# Side-chain swaps in a minibinder against a DUF2093 protein

The target is a DUF2093 domain-containing protein from Hyphomicrobiales, and the sequence used here may be one domain of it.

Target sequence: MNRFEGPGAKEARIRYLDGDFQVASPGSFVRCAVTGESIPLDELKYWSVARQEAYVSATVSLAREIESNPAMRKR

Starting minibinder: MIEEMKKKAKKMVEKIKDEEAQEIAKEAVDAAVDIAKQQIKKLKKKKKKKKKKAKIDIKDAREILQAAIEFIEEILKN

This is the structural model for those sequences.
């Protein structure tokens, strides 16, 4: 099982900034912090600077922000 | 427009009868607005990096606000 030794599918290390991101370690994708899905860097649109997390979609990003809100901790 | 979608979402939240659901929807709108502002800031940074006239592409900000509207629509469905 050596197909993963190629250069094509490396997880990048990203530092998330307000309005931009920096590639700290080269790669082609990151993983969504909520779903675990791979996100190609050219499709990476949603992230949290405070949590240093990436999200696969608008819906997931919204859900994560709601989850982290104190009001969502009510029963 | 972003502002129009924001106003629409806020009006829809006011129609929610269940206080707990209304509060959750209010927090969803607030979160969506914050994310949309971040998307607009990303667009501004792209514009500065390129000398060409930047496309005014607010699609990502629209997508987050549309997701909030759809969430509220499901609540209102009963």
């Amino acid at each position: 099982m050596n197909r993963f030794e190629g250069p094509g599918a490396k997880e990048a290390r990203i530092r998330y900034l307000d309005g931009d991101f920096q590639v700290a370690s080269p790669g082609s994708f990151v993983r969504c912090a909520v779903t675990g899905e791979s996100i190609p860097l050219d499709e990476l649109k949603y992230w949290s600077v405070a949590r240093q997390e990436a999200y696969v979609s608008a819906t997931v990003s919204l859900a994560r922000e709601i989850e982290s809100n104190p009001a969502m901790r009510k029963r | 427009m972003i502002e129009e979608m924001k106003k629409k979402a806020k009006k829809m939240v006011e129609k929610i009868k269940d206080e707990e659901a209304q509060e959750i929807a209010k927090e969803a709108v607030d979160a969506a607005v914050d994310i949309a502002k971040q998307q607009i800031k990303k667009l501004k940074k792209k514009k500065k990096k390129k000398k060409k006239k930047a496309k005014i592409d607010i699609k990502d900000a629209r997508e987050i606000l549309q997701a909030a509207i759809e969430f509220i629509e499901e609540i209102l469905k009963n």

The site includes a target helix bearing Ala58, Leu62, Glu65 and Ile66, with Asn69 and Met72 beyond it. Alongside lie two largely looped stretches of the target, Asp18 to Phe21 and Leu41 to Val49, which mix charged and aromatic side chains.

All structures and binding effects described here are computed predictions, not experimental observations. Each candidate is made from the best design so far, the incumbent, and compared with it.

## The surfaces of binder helices 2 and 3

The first candidate, E63A, removes a negative charge from helix 3. The starting design has no reliably predicted position on the target, so its Glu63 has no assignable partner. The ranking is essentially unchanged, and the swap is not kept. With alanine, the binder's placement remains just as uncertain.

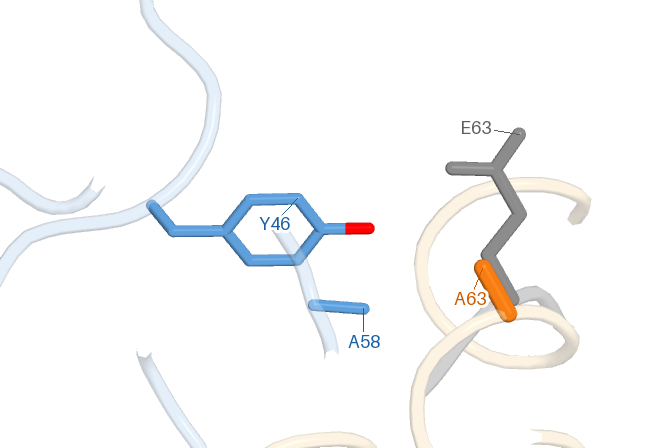
E63A near target Tyr46 and Ala58, with the old side chain in gray, the new one in orange and target residues in blue. These views use one predicted model apiece and draw its polar contacts as dashes; the text goes by what most predictions agree on, which may be fewer bonds.

A67R puts a long, positive side chain in place of a helix 3 alanine whose contacts are likewise unknown. This candidate ranks lower and is dropped. It too lacks a dependable placement, so contacts cannot explain the decline.

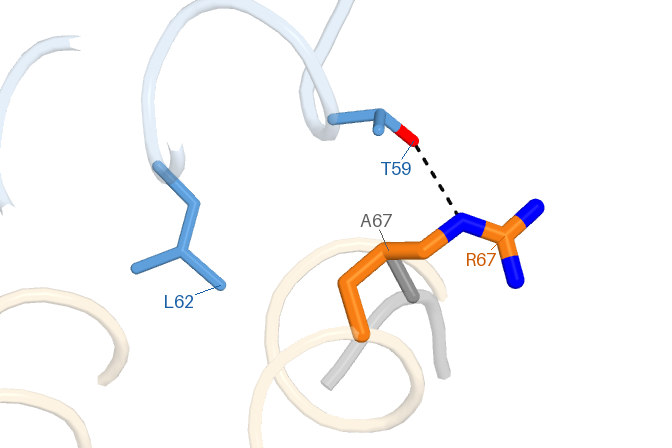
A67R with target Thr59 and Leu62.

D34K/K53H reverses a charge on helix 2 and replaces a lysine in the following loop, neither old residue having a defined partner. The pair comes out ahead in the prediction and becomes the incumbent. The binder now has a credible placement, in which its Lys34 lies against target Glu65 and forms a salt bridge, while its His53 makes no lasting contact. Turning a likely repulsion into an attraction is a plausible cause, although neither swap is tested alone.

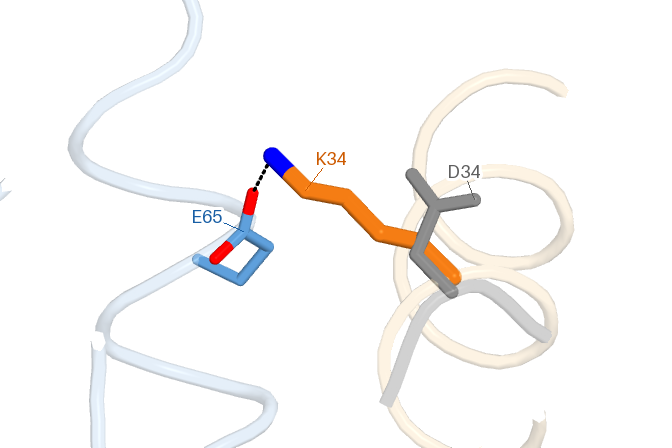
D34K with target Glu65.

A31F/Q39I/D60I alters both helices. Binder Ala31 rests on target Glu65, and binder Gln39 touches target Tyr46 and hydrogen-bonds to the backbone of target Lys45. Binder Asp60 forms a salt bridge with that lysine and a backbone hydrogen bond with that tyrosine. The predicted effect is strongly negative, and the candidate is discarded. The binder can no longer be placed reliably. Crowding by phenylalanine or the loss of polar pairings could be responsible, but the effects cannot be separated.

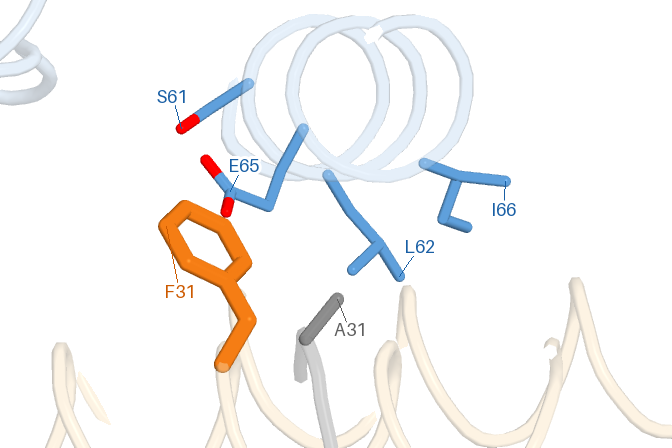
A31F with target Ser61, Leu62, Glu65 and Ile66.

## The rim of the interface and the binder loop

F71R replaces a helix 3 phenylalanine that has no consistent contact with the target. The candidate ranks about level with the incumbent, which stays. The arginine reaches target Ile66, but a flexible, charged side chain probably gains little from meeting an isoleucine.

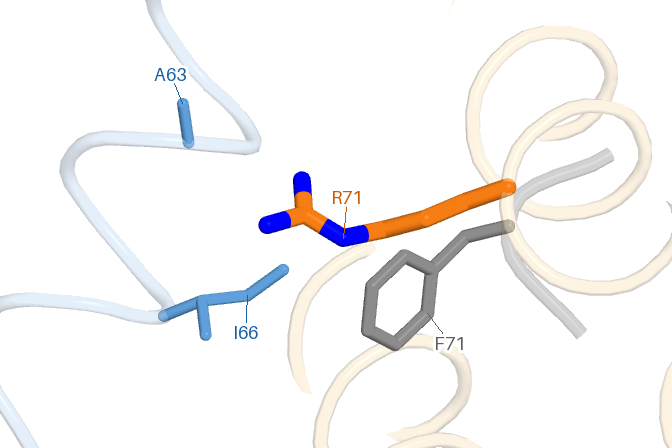
F71R with target Ala63 and Ile66.

Q22R changes a glutamine early in helix 2, also without a regular target partner. The predicted effect is neutral, and the glutamine is retained. Arginine finds no partner either. Elsewhere, binder Lys51 gains a salt bridge with target Asp20 and binder Ile35 leaves target Leu62, with no evident net benefit.

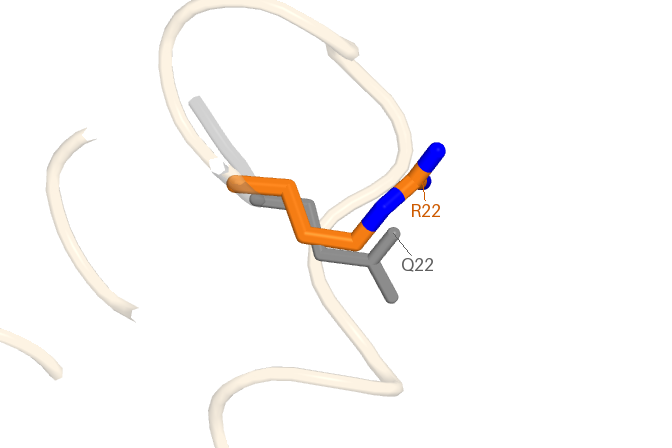
Q22R, with no target residue close enough to be drawn.

E27V/K42M/K52I introduces hydrophobic side chains in helix 2 and the loop. Binder Glu27 hydrogen-bonds to target Asn69 and touches target Met72. Binder Lys42 lies against target Gly19 and Trp47 and hydrogen-bonds to the backbone of target Lys45, whereas binder Lys52 has no stable partner. Together the swaps are predicted to strengthen binding, and all are carried forward.

The valine meets target Ile66, Asn69 and Met72, the methionine stays on target Gly19 and Trp47, and the isoleucine reaches target Asp20. Binder His53 and Ala54 also gain backbone hydrogen bonds with the target's short Asp20–Phe21 strand. Nonpolar side chains probably suit the surfaces around target Ile66 and Trp47 better than charges, which are costly to strip of water, but no single swap can take the credit.

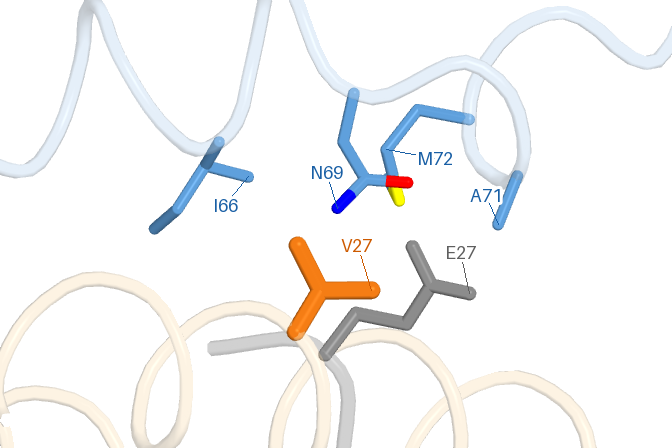
E27V with target Ile66, Asn69, Ala71 and Met72.

## Along binder helix 2

A32P replaces a mid-helix alanine that only grazes target Leu62. The candidate ranks far lower and is rejected. It has no trustworthy placement, probably because proline, which lacks the amide hydrogen needed for helical hydrogen bonding, distorts the helix that carries much of the interface.

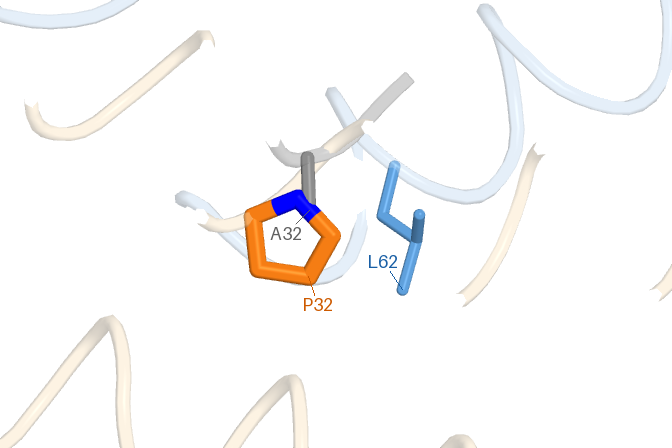
A32P with target Leu62.

Q39L/H53K changes the glutamine that contacts target Lys45 and Tyr46, together with the loop histidine that hydrogen-bonds to the target strand and leans on its Phe21. The prediction is about even, so neither swap is adopted. Leucine packs against target Lys45 and Tyr46, while the new lysine merely brushes target Asp42 and binder Ala54 loses its hold on the strand. A gain in the helix may offset a loss in the loop.

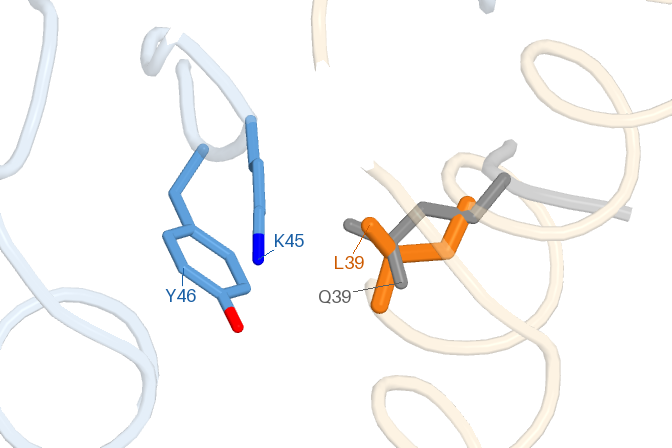
Q39L with target Lys45 and Tyr46.

I24M exchanges an isoleucine that sits against target Met72. The ranking hardly moves, and isoleucine stays. Methionine meets the same residue, suggesting that either hydrophobic side chain serves at this end of the helix.

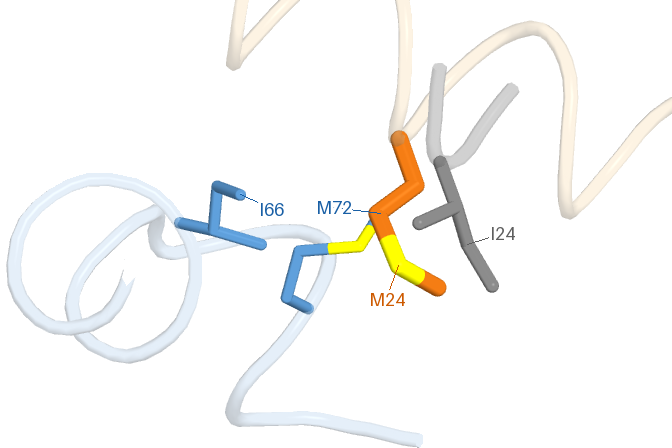
I24M with target Ile66 and Met72.

A31N places a polar amide where alanine rests on target Glu65. This swap is expected to hurt and is left out. Asparagine still touches that glutamate, but binder Val27 loses target Ile66 and Met72, and binder Gln39 loses target Tyr46, although new contacts appear around the loop. The larger residue may keep the helices from sitting close, a reading consistent with the earlier candidate containing A31F.

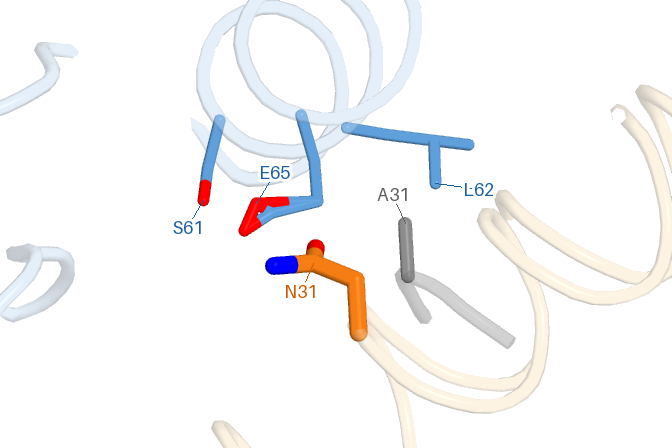
A31N with target Ser61, Leu62 and Glu65.

Q38D/A54M/I64K spans helix 2, the loop and helix 3. Binder Gln38 lightly touches target Asp18, Trp47 and Val49. Binder Ala54 lies against target Phe21 and Trp47, with a backbone hydrogen bond to target Asp20, and binder Ile64 covers target Ala58 and Leu62. The candidate comes out far behind in the prediction and is set aside. No reliable complex remains. A lysine on a hydrophobic patch, an aspartate near another acid and a methionine in an alanine's space are all possible causes.

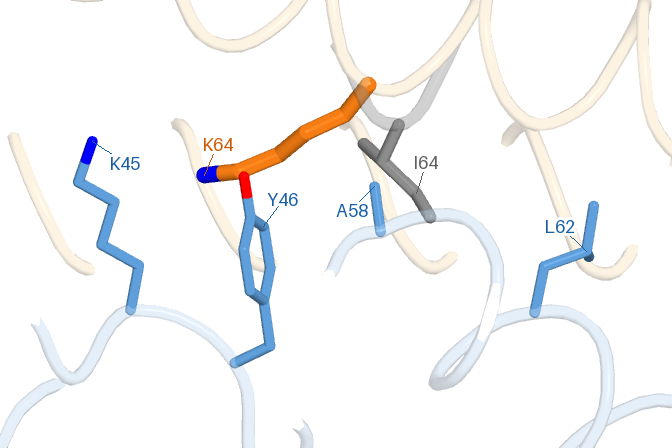
I64K with target Lys45, Tyr46, Ala58 and Leu62.

A28L enlarges an alanine that contacts target Ile66. It is predicted to weaken binding, so the incumbent stands. Leucine reaches both Leu62 and Ile66 of the target, but binder Ile52 and His53 lose contacts with the target strand. The added bulk may shift the whole binder, so that more local packing gives a poorer overall fit.

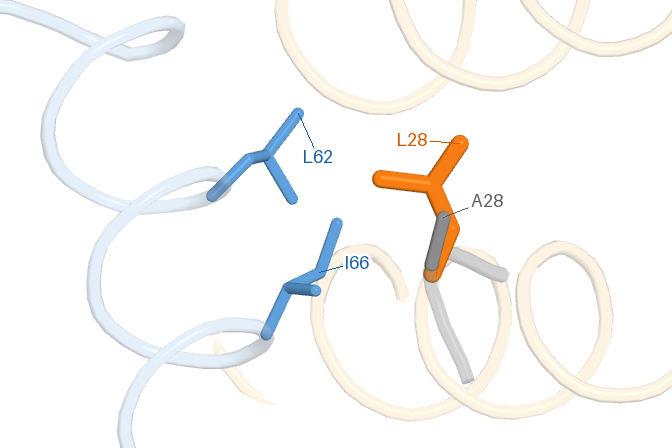
A28L with target Leu62 and Ile66.

## Binder helix 3 against the target helix

A67F puts an aromatic ring on helix 3, where alanine just skims target Thr59 and Leu62. There is no clear change in rank, and the swap is not kept. Phenylalanine settles on target Thr59, and binder Lys34 and Ile35 regain packing against the target helix, while the binder loop loses contacts with target Asp20. These shifts may roughly cancel.

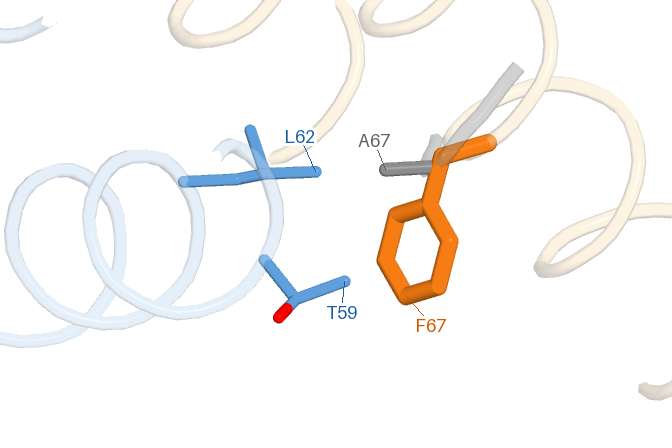
A67F with target Thr59 and Leu62.

A67L replaces the same lightly engaged alanine with a branched aliphatic side chain. The candidate ranks higher and becomes the incumbent. Leucine rests on target Ala58. Binder Lys34 and Ile35 again pack against the target helix, and binder Gln38 gains a hydrogen bond to the backbone of target Trp47. Since phenylalanine is neutral and arginine is unfavorable in the starting design, the position seems to reward a nonpolar side chain of suitable size and shape.

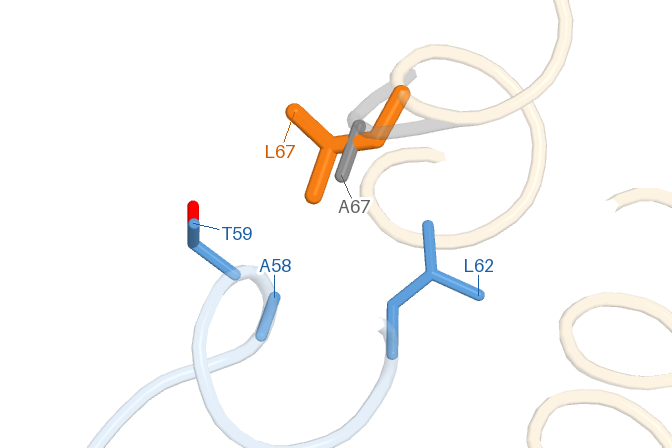
A67L with target Ala58, Thr59 and Leu62.

## Binder helix 2 near the target loops

Q39L now appears alone, replacing a glutamine that in this incumbent touches target Tyr46 without its earlier hydrogen bond. The predicted effect is positive, and the swap is kept. Leucine lies against target Lys45 and Tyr46, plausibly suiting the lysine's hydrocarbon stem and the aromatic ring. The binder's own Lys45 gains a hydrogen bond to the backbone of target Asp18, and its Lys49 a salt bridge with target Asp20.

Binder His53 loses its hydrogen bonds to the target strand, so these appear dispensable. The earlier tie for Q39L/H53K could reflect either the accompanying swap or the different incumbent.

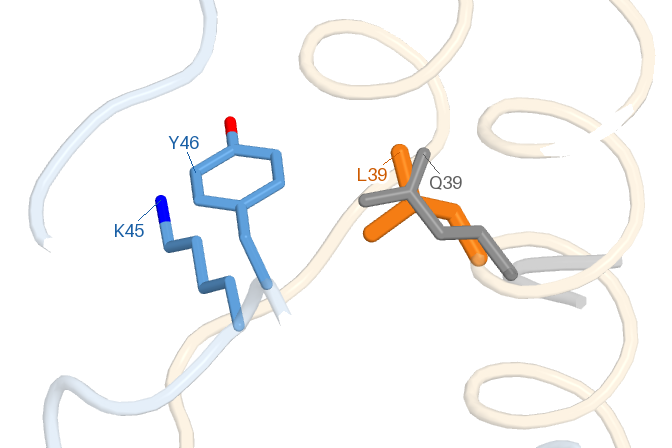
Q39L beside target Lys45 and Tyr46.

L43V shortens a helix 2 leucine that has no persistent target contact. The swap is expected to help and is carried forward. Valine makes no such contact either, and binder Ile64 loses its contact with target Tyr46, so the contacts do not explain the gain.

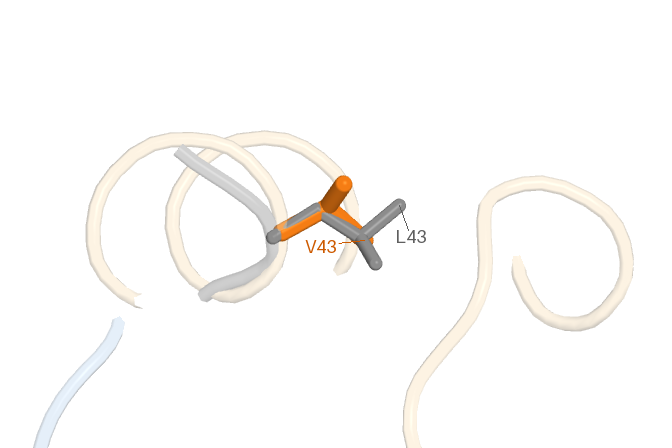
L43V, with no target residue near enough to be shown.

## The interface as a whole

This last incumbent is the best design overall and ranks far higher than the start, with a confidently predicted interface. It carries E27V/D34K/Q39L/K42M/L43V/K52I/K53H/A67L.

Final sequence: MIEEMKKKAKKMVEKIKDEEAQEIAKVAVDAAVKIAKQLIKMVKKKKKKKKIHAKIDIKDAREILQLAIEFIEEILKN

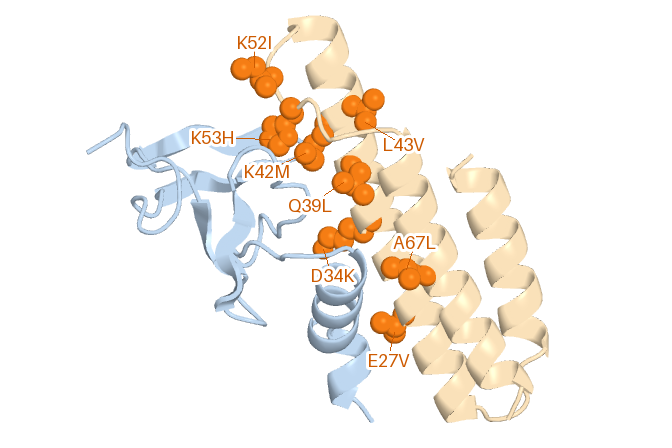
The final complex, with the target in pale blue, the binder in pale orange and side chains that differ from the start as orange spheres.

The predictions favor a binder whose helix 2 presents a mostly nonpolar face along the site. Binder Ile24 and Val27 cover the region around target Met72, and binder Ile35 meets target Ser61, Leu62 and Glu65. Further along, binder Leu39 lies on target Tyr46, and binder Met42 on target Gly19, Lys45 and Trp47. Binder positions 28 and 31 fare best as alanine among the residues tried. On helix 3, Ile64 and Leu67 gather around target Ala58. Single swaps support leucine at binder positions 39 and 67 and, for unclear reasons, valine at 43, while the other retained swaps are supported only in groups.

Complementary polar residues flank this face in the modelled complex. Binder Lys34 and Lys41 pair with target Glu65 and Asp18 respectively, binder Asp60 pairs with target Lys45, and binder Gln38 hydrogen-bonds to the backbone of target Trp47.

Within the binder, the predictions disfavor proline in the middle of helix 2, added bulk at positions 28 and 31, and arginine at 67. More tentatively, because the evidence comes from combined swaps, they argue against removing Asp60, placing an acid at 38, enlarging Ala54 or putting a charge at 64.